Scientist: The target is a DUF1934 domain-containing protein from Paenibacillus.

Target sequence: MSNDHTGAERVRIAIESRQDGEVTVLYADGELYRKGSSFYLLYKESASDTERPVGPGAAGVAGEDPLETSVTFKAGEHGGKLMRRGSVNSELSFVKDGRGGGYYQVSGMRFSVVTETSDWKPPVYEQDEAGRLRAWTASWSYTLYMEEERAGYFQLQIRAEAR

Starting minibinder: SASEEVEMAKIMTDFMVTFLSYRKDNRPEPGELYEQSKALNAKVKKAIAEDASDEEKRELYKQAKELLTKLMVLLLTGKLRPNNQ

In silico complex, binder last:
């Protein structure tokens, strides 16, 4: 089995976002894989974990969520990138101890974002005795600027556990 | 121009109303933002229909951008949870 085609590992993901002492945790199922020196965490954001909204624009396609967003989080030693594709397209770059760029795009309108990352910790991959994934973690802190205005300071922690 | 800005406000608030209609159910923050977006969308549509003053059009655009920014902060920073969590 030298082919990396089966290198994706199925995970349960918890994303903790802290701002001003308030904590929000988002849960999702997804996949984790390594490519080169980076890890890639893939999951989907939908309007409902189990429900598909029905509206005029969505009525023609059964089983699809028109507001579903595919998320890719790339993480490595020196930073990462959080990418969304779907009802909102976005990219946020996080540069260890530095400034990252990005954007979000809705309805054809694109807006710039900037991150200033102050506390990037390289991802940690934990294995069981058999060498299989037990848990993967990433954490960082940053200040977000949207169109040159400070939007806030956030602390993020992601934990993905084998499922 | 003010007319271009109020048309952008309509596009922004139309998007927010639609997007949040699928996520409003059980969270205070998305629910409040949804109601604010609906109210602003109605004001924007009225301003267009009545050809409101340039000052009012520019103010509506500022308000629409402010609400869109609040929504995007929730989404981009991992604070916007699915309704069932």
């Amino acid at each position: 089995m030298s082919n990396d085609h089966t290198g994706a590992e199925r995970v349960r993901i918890a994303i903790e976002s802290r701002q001003d002492g308030e904590v929000t945790v988002l849960y999702a199922d997804g996949e984790l894989y390594r490519k080169g020196s980076s890890f890639y965490l893939l999951y989907k954001e939908s309007a409902s974990d189990t429900e598909r909204p029905v509206g005029p624009g969505a009525a023609g396609v059964a089983g699809e969520d028109p507001l579903e967003t595919s998320v890719t989080f790339k993480a490595g030693e020196h930073g990462g990138k959080l990418m969304r594709r779907g009802s909102v397209n976005s990219e946020l770059s996080f540069v260890k101890d530095g400034r990252g760029g990005g954007y979000y795009q809705v309805s054809g309108m694109r807006f710039s974002v900037v991150t200033e990352t102050s506390d990037w910790k390289p991802p940690v991959y934990e294995q069981d005795e058999a060498g299989r994934l037990r848990a993967w973690t990433a954490s960082w802190s940053y200040t977000l600027y949207m169109e040159e205005e400070r939007a806030g300071y956030f602390q993020l922690q992601i934990r993905a556990e084998a499922r | 121009s003010a007319s271009e800005e109020v048309e952008m406000a309509k596009i922004m608030t139309d998007f927010m109303v639609t997007f949040l209609s699928y996520r409003k159910d059980n969270r205070p923050e998305p629910g409040e933002l949804y109601e604010q977006s609906k109210a602003l969308n109605a004001k924007v549509k009225k301003a267009i229909a009545e050809d409101a003053s340039d000052e009012e059009k520019r103010e509506l655009y500022k308000q629409a951008k402010e609400l869109l920014t609040k929504l995007m902060v929730l989404l981009l920073t991992g604070k916007l949870r699915p309704n069932n969590q």

All structures and effects on binding here are a prediction model's estimates, not measurements.

Binder Leu80, in the tail loop, only grazes target Leu26. Is Leu80Glu likely to hurt the interaction?

Colleague: Yes, it is predicted to hurt, so Leu80 stays. The glutamate finds no steady partner, and binder Gln85 loses its packing and backbone hydrogen bond with target Tyr27. A charge here may change how the tail lies.

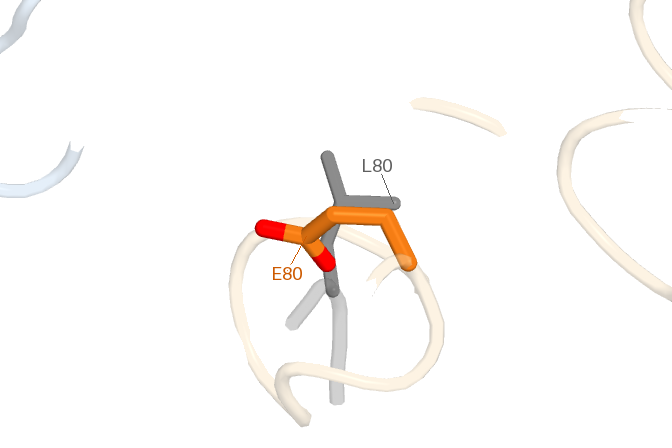
Leu80Glu is shown with the old side chain gray and the new one orange, while target residues, blue elsewhere, are too distant to draw. These views use one predicted model apiece and draw its polar contacts as dashes; only those that persist from model to model count as bonds in the text.

Scientist: In binder helix 3, Met72 rests against target Val88, Tyr104, Val106 and Met146, while terminal Gln85 meets target Tyr27. Does Met72Val with Gln85Ile give better affinity than the parent has?

Colleague: No, far poorer predicted affinity, and neither is kept. The binder cannot be placed reliably, so there are no new contacts to interpret. Valine may be too short to span that hydrophobic patch, but the substitutions aren't separated.

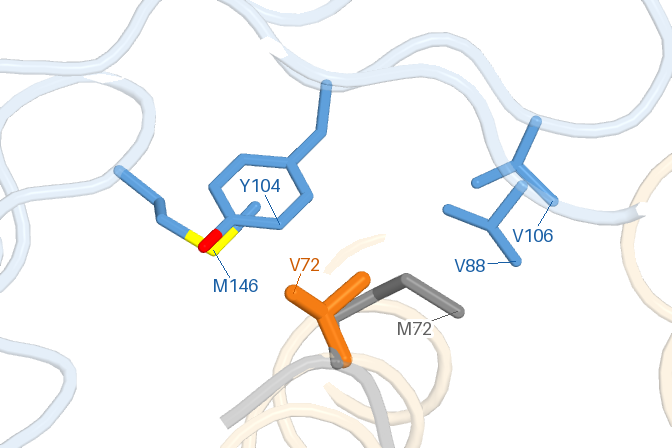
Met72Val is shown with target Val88, Tyr104, Val106 and Met146.

Scientist: Binder Leu68, also in helix 3, sits against target Tyr104, Val106 and Phe111. Tell me whether Leu68Ile gains or loses affinity.

Colleague: It loses predicted affinity, so the parent stands. Isoleucine only brushes target Val106. It is just as hydrophobic as leucine, but branching nearer the backbone probably keeps it from reaching the aromatic rings.

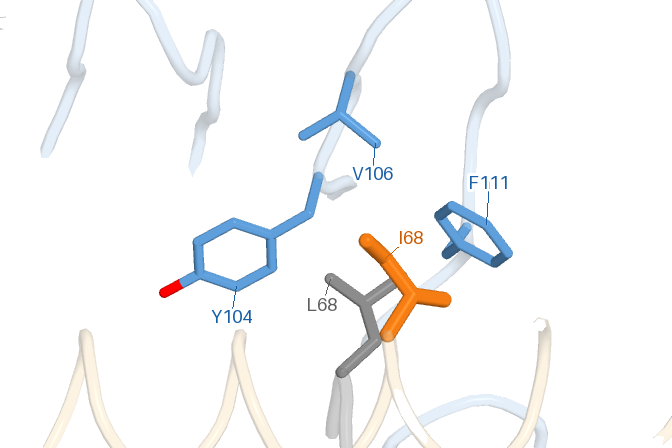
Leu68Ile is shown with target Tyr104, Val106 and Phe111.

Scientist: Binder Phe15, in helix 1, contacts target Val88 and Val106. Binder Leu75, in helix 3, also touches Val88, and its backbone hydrogen-bonds to target Arg84. Does Phe15Asp with Leu75Ala damage the interface?

Colleague: Yes, modelled binding suffers greatly, and both are dropped. The binder shifts, with its Asp15 still against target Val106 and hydrogen-bonding to target Ser107. Ala75 retains the backbone bond, but neither residue reaches target Val88. The new hydrogen bonds apparently cannot repay the lost hydrophobic contact, though either substitution could be responsible.

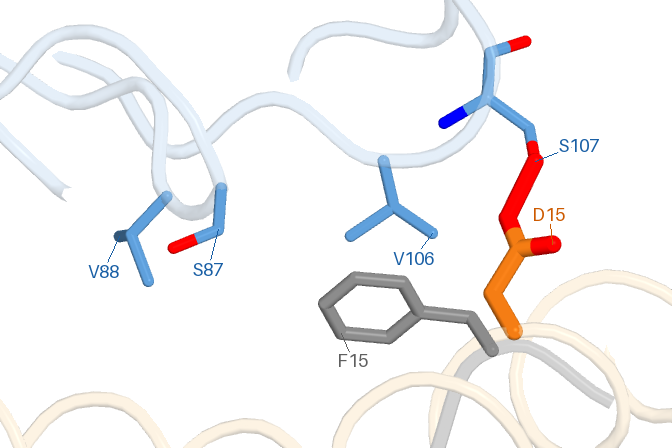
Phe15Asp is shown with target Ser87, Val88, Val106 and Ser107.

Scientist: Lys79, in the binder's tail, lies against target Thr24 and hydrogen-bonds to it. Is Lys79Tyr likely to hurt?

Colleague: Yes, it is expected to weaken binding, so lysine stays. Tyrosine makes no lasting contact, and binder Gln85 leaves target Tyr27. A stiff ring probably cannot follow the flexible lysine's path to this polar spot.

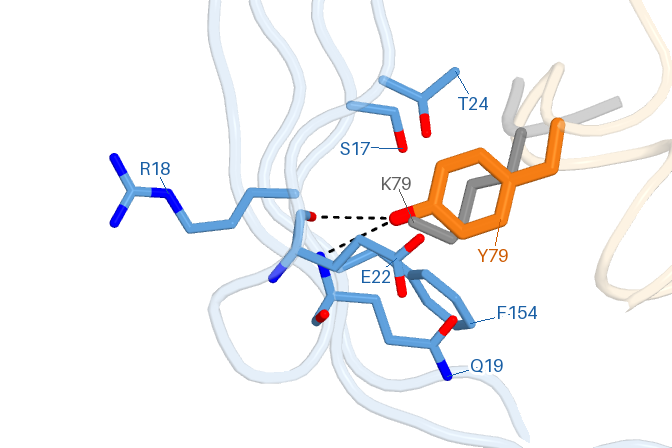
Lys79Tyr is shown with target Ser17, Arg18, Gln19, Glu22, Thr24 and Phe154.

Scientist: Binder Thr77, in helix 3, touches target Phe154, and its backbone hydrogen-bonds to target Ser17. Does Thr77Asp give better affinity?

Colleague: No, poorer computed affinity, and the parent is unchanged. Aspartate hydrogen-bonds to target Ser17 but gives up Phe154. Threonine's methyl group plausibly suits that ring better than a carboxylate does.

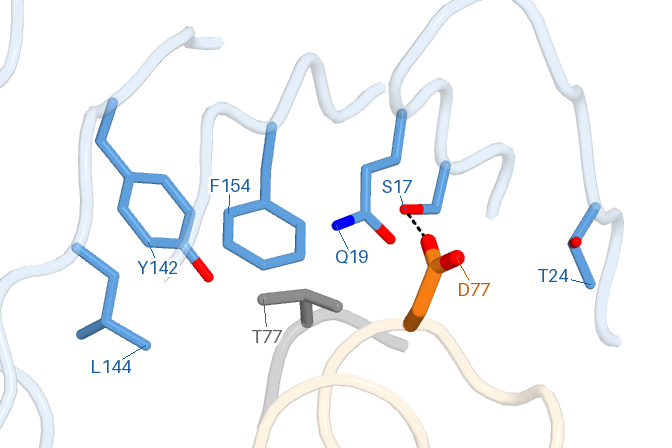
Thr77Asp is shown with target Ser17, Gln19, Thr24, Tyr142, Leu144 and Phe154.

Scientist: Next door, binder Leu76 nestles against target Leu92 and Tyr104. Does Leu76Phe gain or lose affinity?

Colleague: Neither; predicted affinity is about unchanged, and leucine stays. Phenylalanine keeps target Leu92 and exchanges Tyr104 for Leu144, which looks like an even trade of hydrophobic contacts.

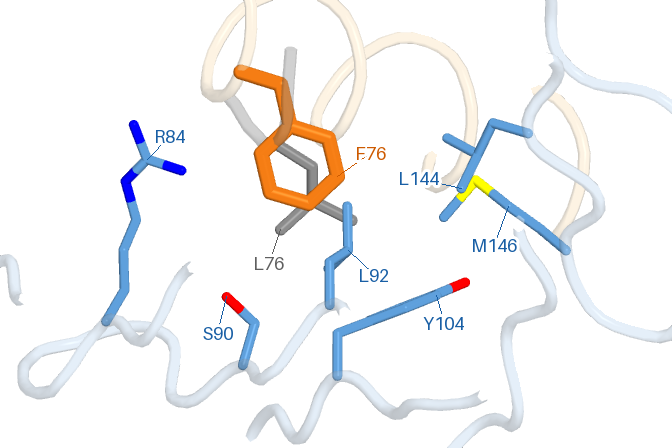
Leu76Phe is shown with target Arg84, Ser90, Leu92, Tyr104, Leu144 and Met146.

Scientist: Arg81, in the binder's tail, lies along target Thr24 and Leu26. Can you tell me whether Arg81Leu damages the interface?

Colleague: No, it is predicted to benefit binding, and this design becomes the parent. Leucine contacts target Leu26 and Glu45. In helix 1, binder Phe19 gains target Val88, and binder Asn26 hydrogen-bonds to the backbone of target Ala47. A compact hydrophobic side chain may fit better beside Leu26. Binder Gln85 loses its hold on target Tyr27 here too, so that loss alone probably doesn't explain the earlier setbacks.

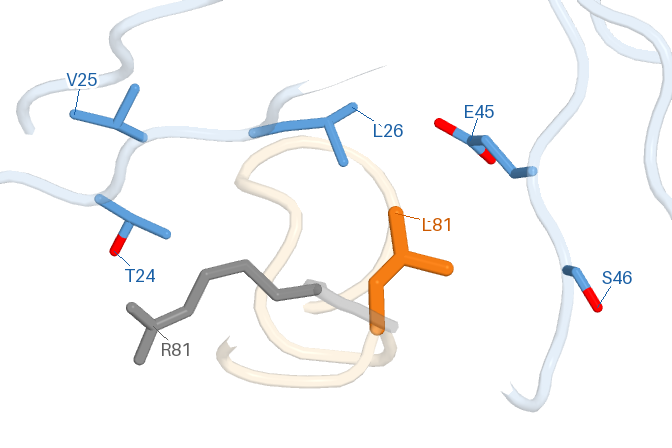
Arg81Leu is shown with target Thr24, Val25, Leu26, Glu45 and Ser46.

Scientist: In binder helix 1, Met8 touches target Met109, and Met12 touches target Met109 and Phe111. Is Met8Arg with Met12Val likely to hurt?

Colleague: No, the prediction is that it helps, and both carry forward. Arg8 and Val12 meet the same partners as the methionines did, so the contacts don't explain the gain, and neither substitution can take sole credit.

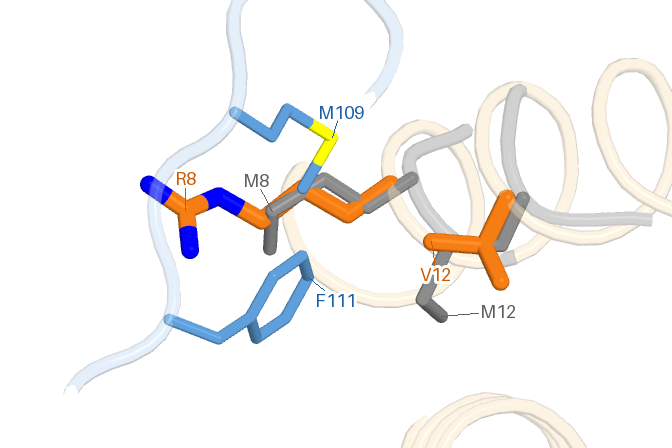
Met12Val and Met8Arg are shown with target Met109 and Phe111.

Scientist: Binder Val12 now rests on target Met109 and Phe111, while binder Leu80 skims target Ala47. Does Val12Leu with Leu80Phe improve on the parent's affinity?

Colleague: No, modelled affinity is poorer, so neither is kept. Leu12 adds target Val106, Phe80 only grazes target Ser46, and binder Asn26 loses its bond to target Ala47. The ring may disturb the tail, though this pair alone cannot establish that.

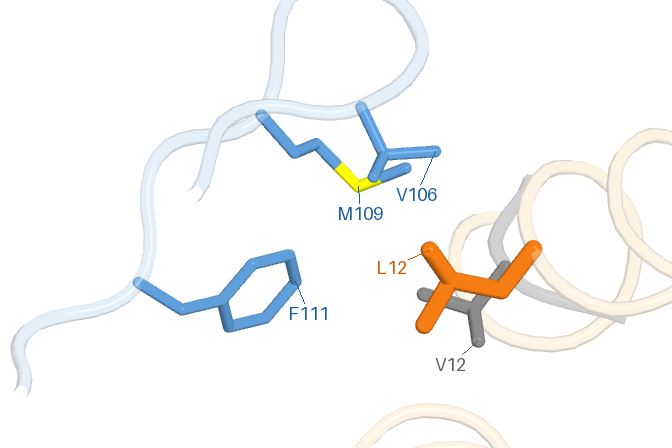
Val12Leu is shown with target Val106, Met109 and Phe111.

Scientist: Binder Val73, in helix 3, contacts target Phe154. Tell me whether Val73Ala gains or loses affinity when paired with Val12Met, beside target Met109 and Phe111.

Colleague: It loses affinity in the prediction, and both valines stay. The new residues keep the same partners, but binder Met72 loses target Val88 while binder Leu76 gains target Phe154. Alanine may cover that ring less well, or methionine may fit less neatly; the contacts don't settle it.

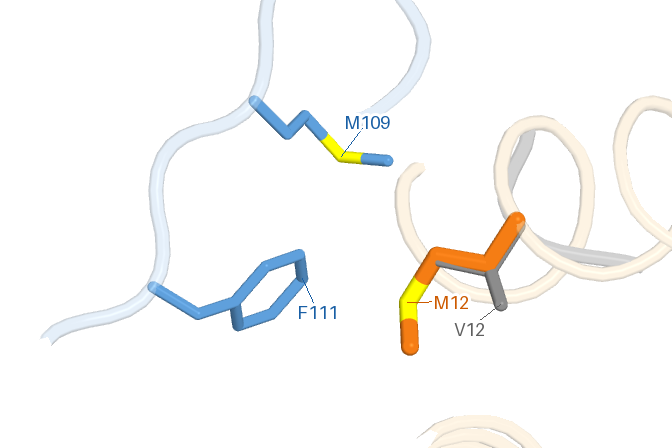
Val12Met is shown with target Met109 and Phe111.

Scientist: In this parent, binder Gln85 has only glancing contact with target Leu26 and Tyr27. Does Gln85Ser damage the interface?

Colleague: No, binding is expected to hold about level, and the parent stands. Serine has no steady partner, suggesting that the tip of the tail contributes little here.

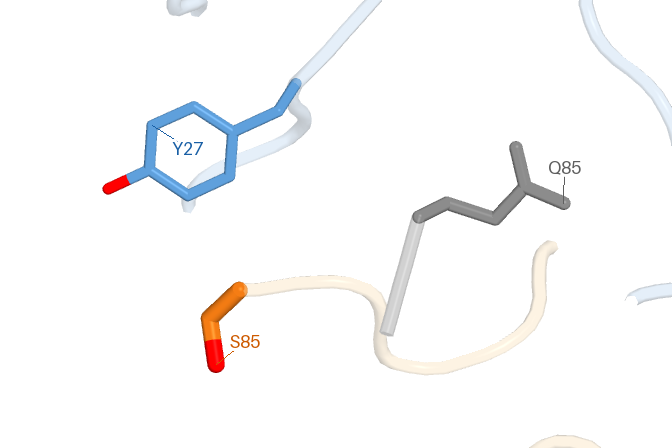
Gln85Ser is shown with target Tyr27, with the old binder laid onto the new pose.

Scientist: Binder Phe19 covers target Ser87 and Val88, and binder Thr77 still meets target Phe154. Is Phe19Arg with Thr77Ser likely to hurt?

Colleague: Yes, predicted binding weakens, and both are dropped. Arg19 contacts target Leu67 instead, and Ser77 trades target Phe154 for Gln19. Binder Arg23 and Asn26 lose their hydrogen bonds to the target backbone. Removing either the ring or the methyl group could cost useful hydrophobic contact.

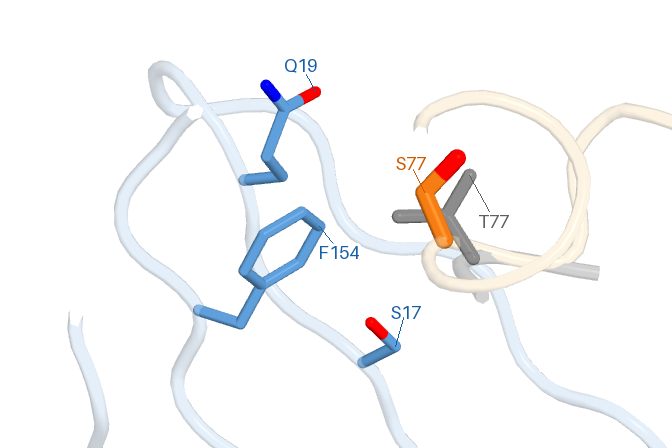
Thr77Ser is shown with target Ser17, Gln19 and Phe154.

Scientist: Binder Leu80 still just skims target Ala47. Does Leu80Phe alone give better affinity than the parent has?

Colleague: No, far poorer predicted affinity, so leucine stays. Phenylalanine finds no stable contact, binder Asn26 and Pro82 both lose target Ala47, and binder Leu75 no longer rests on target Arg84. Since glutamate also fares badly here, leucine may help shape the tail. The milder loss alongside Val12Leu hints that Leu12 partly compensates in that design.

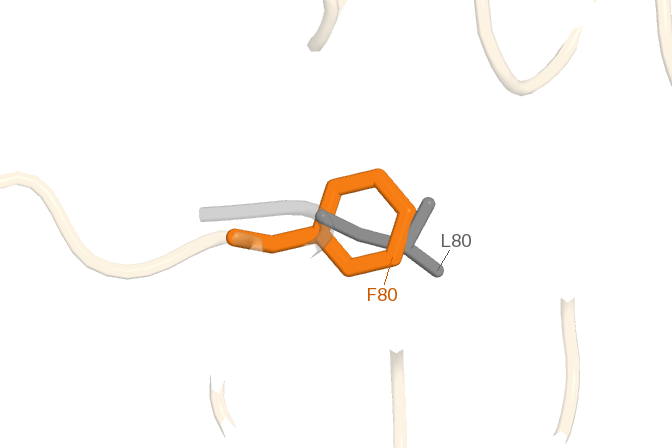
Leu80Phe is shown with no target residue near enough to draw.

Scientist: Binder Leu75 now leans on target Arg84 and Val88. Does Leu75Gln gain or lose affinity?

Colleague: It gains predicted affinity and is kept. Glutamine stays against target Arg84 and adds a hydrogen bond to target Tyr104. Binder Leu68 also gains Tyr104, while binder Met72 exchanges target Val88 for Leu144. An amide probably suits this polar rim of the hydrophobic patch, offering a bond that leucine's side chain cannot make.

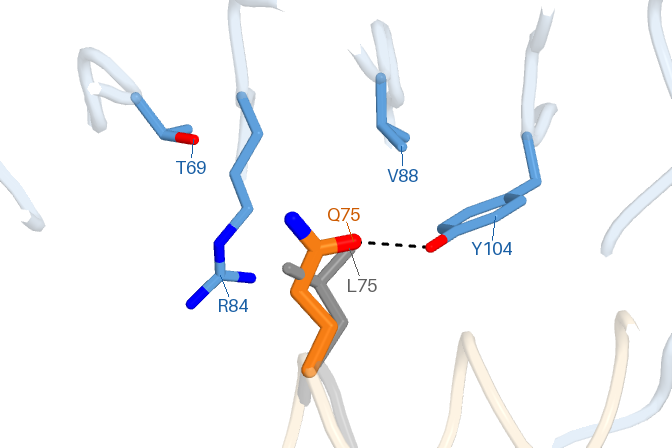
Leu75Gln is shown with target Thr69, Arg84, Val88 and Tyr104.

Scientist: Which design is best overall?

Colleague: The one carrying Met8Arg, Met12Val, Leu75Gln and Arg81Leu. It is predicted to bind far better than the start, with a confidently modelled interface.

Its sequence: SASEEVERAKIVTDFMVTFLSYRKDNRPEPGELYEQSKALNAKVKKAIAEDASDEEKRELYKQAKELLTKLMVLQLTGKLLPNNQ

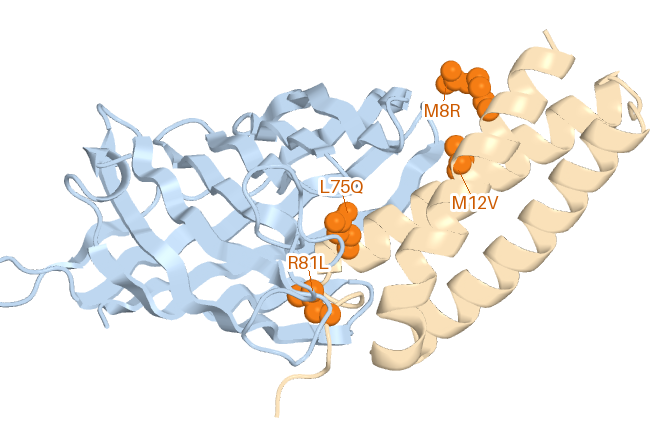
The whole complex is shown with the target pale blue, the binder pale orange and side chains that differ from the start as orange spheres.

Scientist: What does this target want from a binder?

Colleague: The predictions favor a hydrophobic core on helix 3. Binder Leu68 and Met72 cover the patch around target Tyr104 and Met146, leucine or phenylalanine at 76 meets target Leu92, and binder Val73 and Thr77 meet target Phe154. On helix 1, they favor Phe15 and Phe19 over target Val88, and the Arg8 and Val12 pair beside target Met109 and Phe111.

At the edges, they favor polar side chains with partners: binder Gln75 with target Tyr104, binder Arg23 and Asn26 with the target backbone, and binder Lys79 in a salt bridge with target Glu22. The binder's tail does best with leucines at 80 and 81, while position 85 tolerates serine.

They argue against isoleucine at binder position 68, aspartate at 77, tyrosine at 79, and glutamate or phenylalanine at 80, even though that position hardly meets the target. Shrinking 72 or 73 and putting a charge at 15 or 19 also look unfavorable, though that evidence comes only from paired substitutions.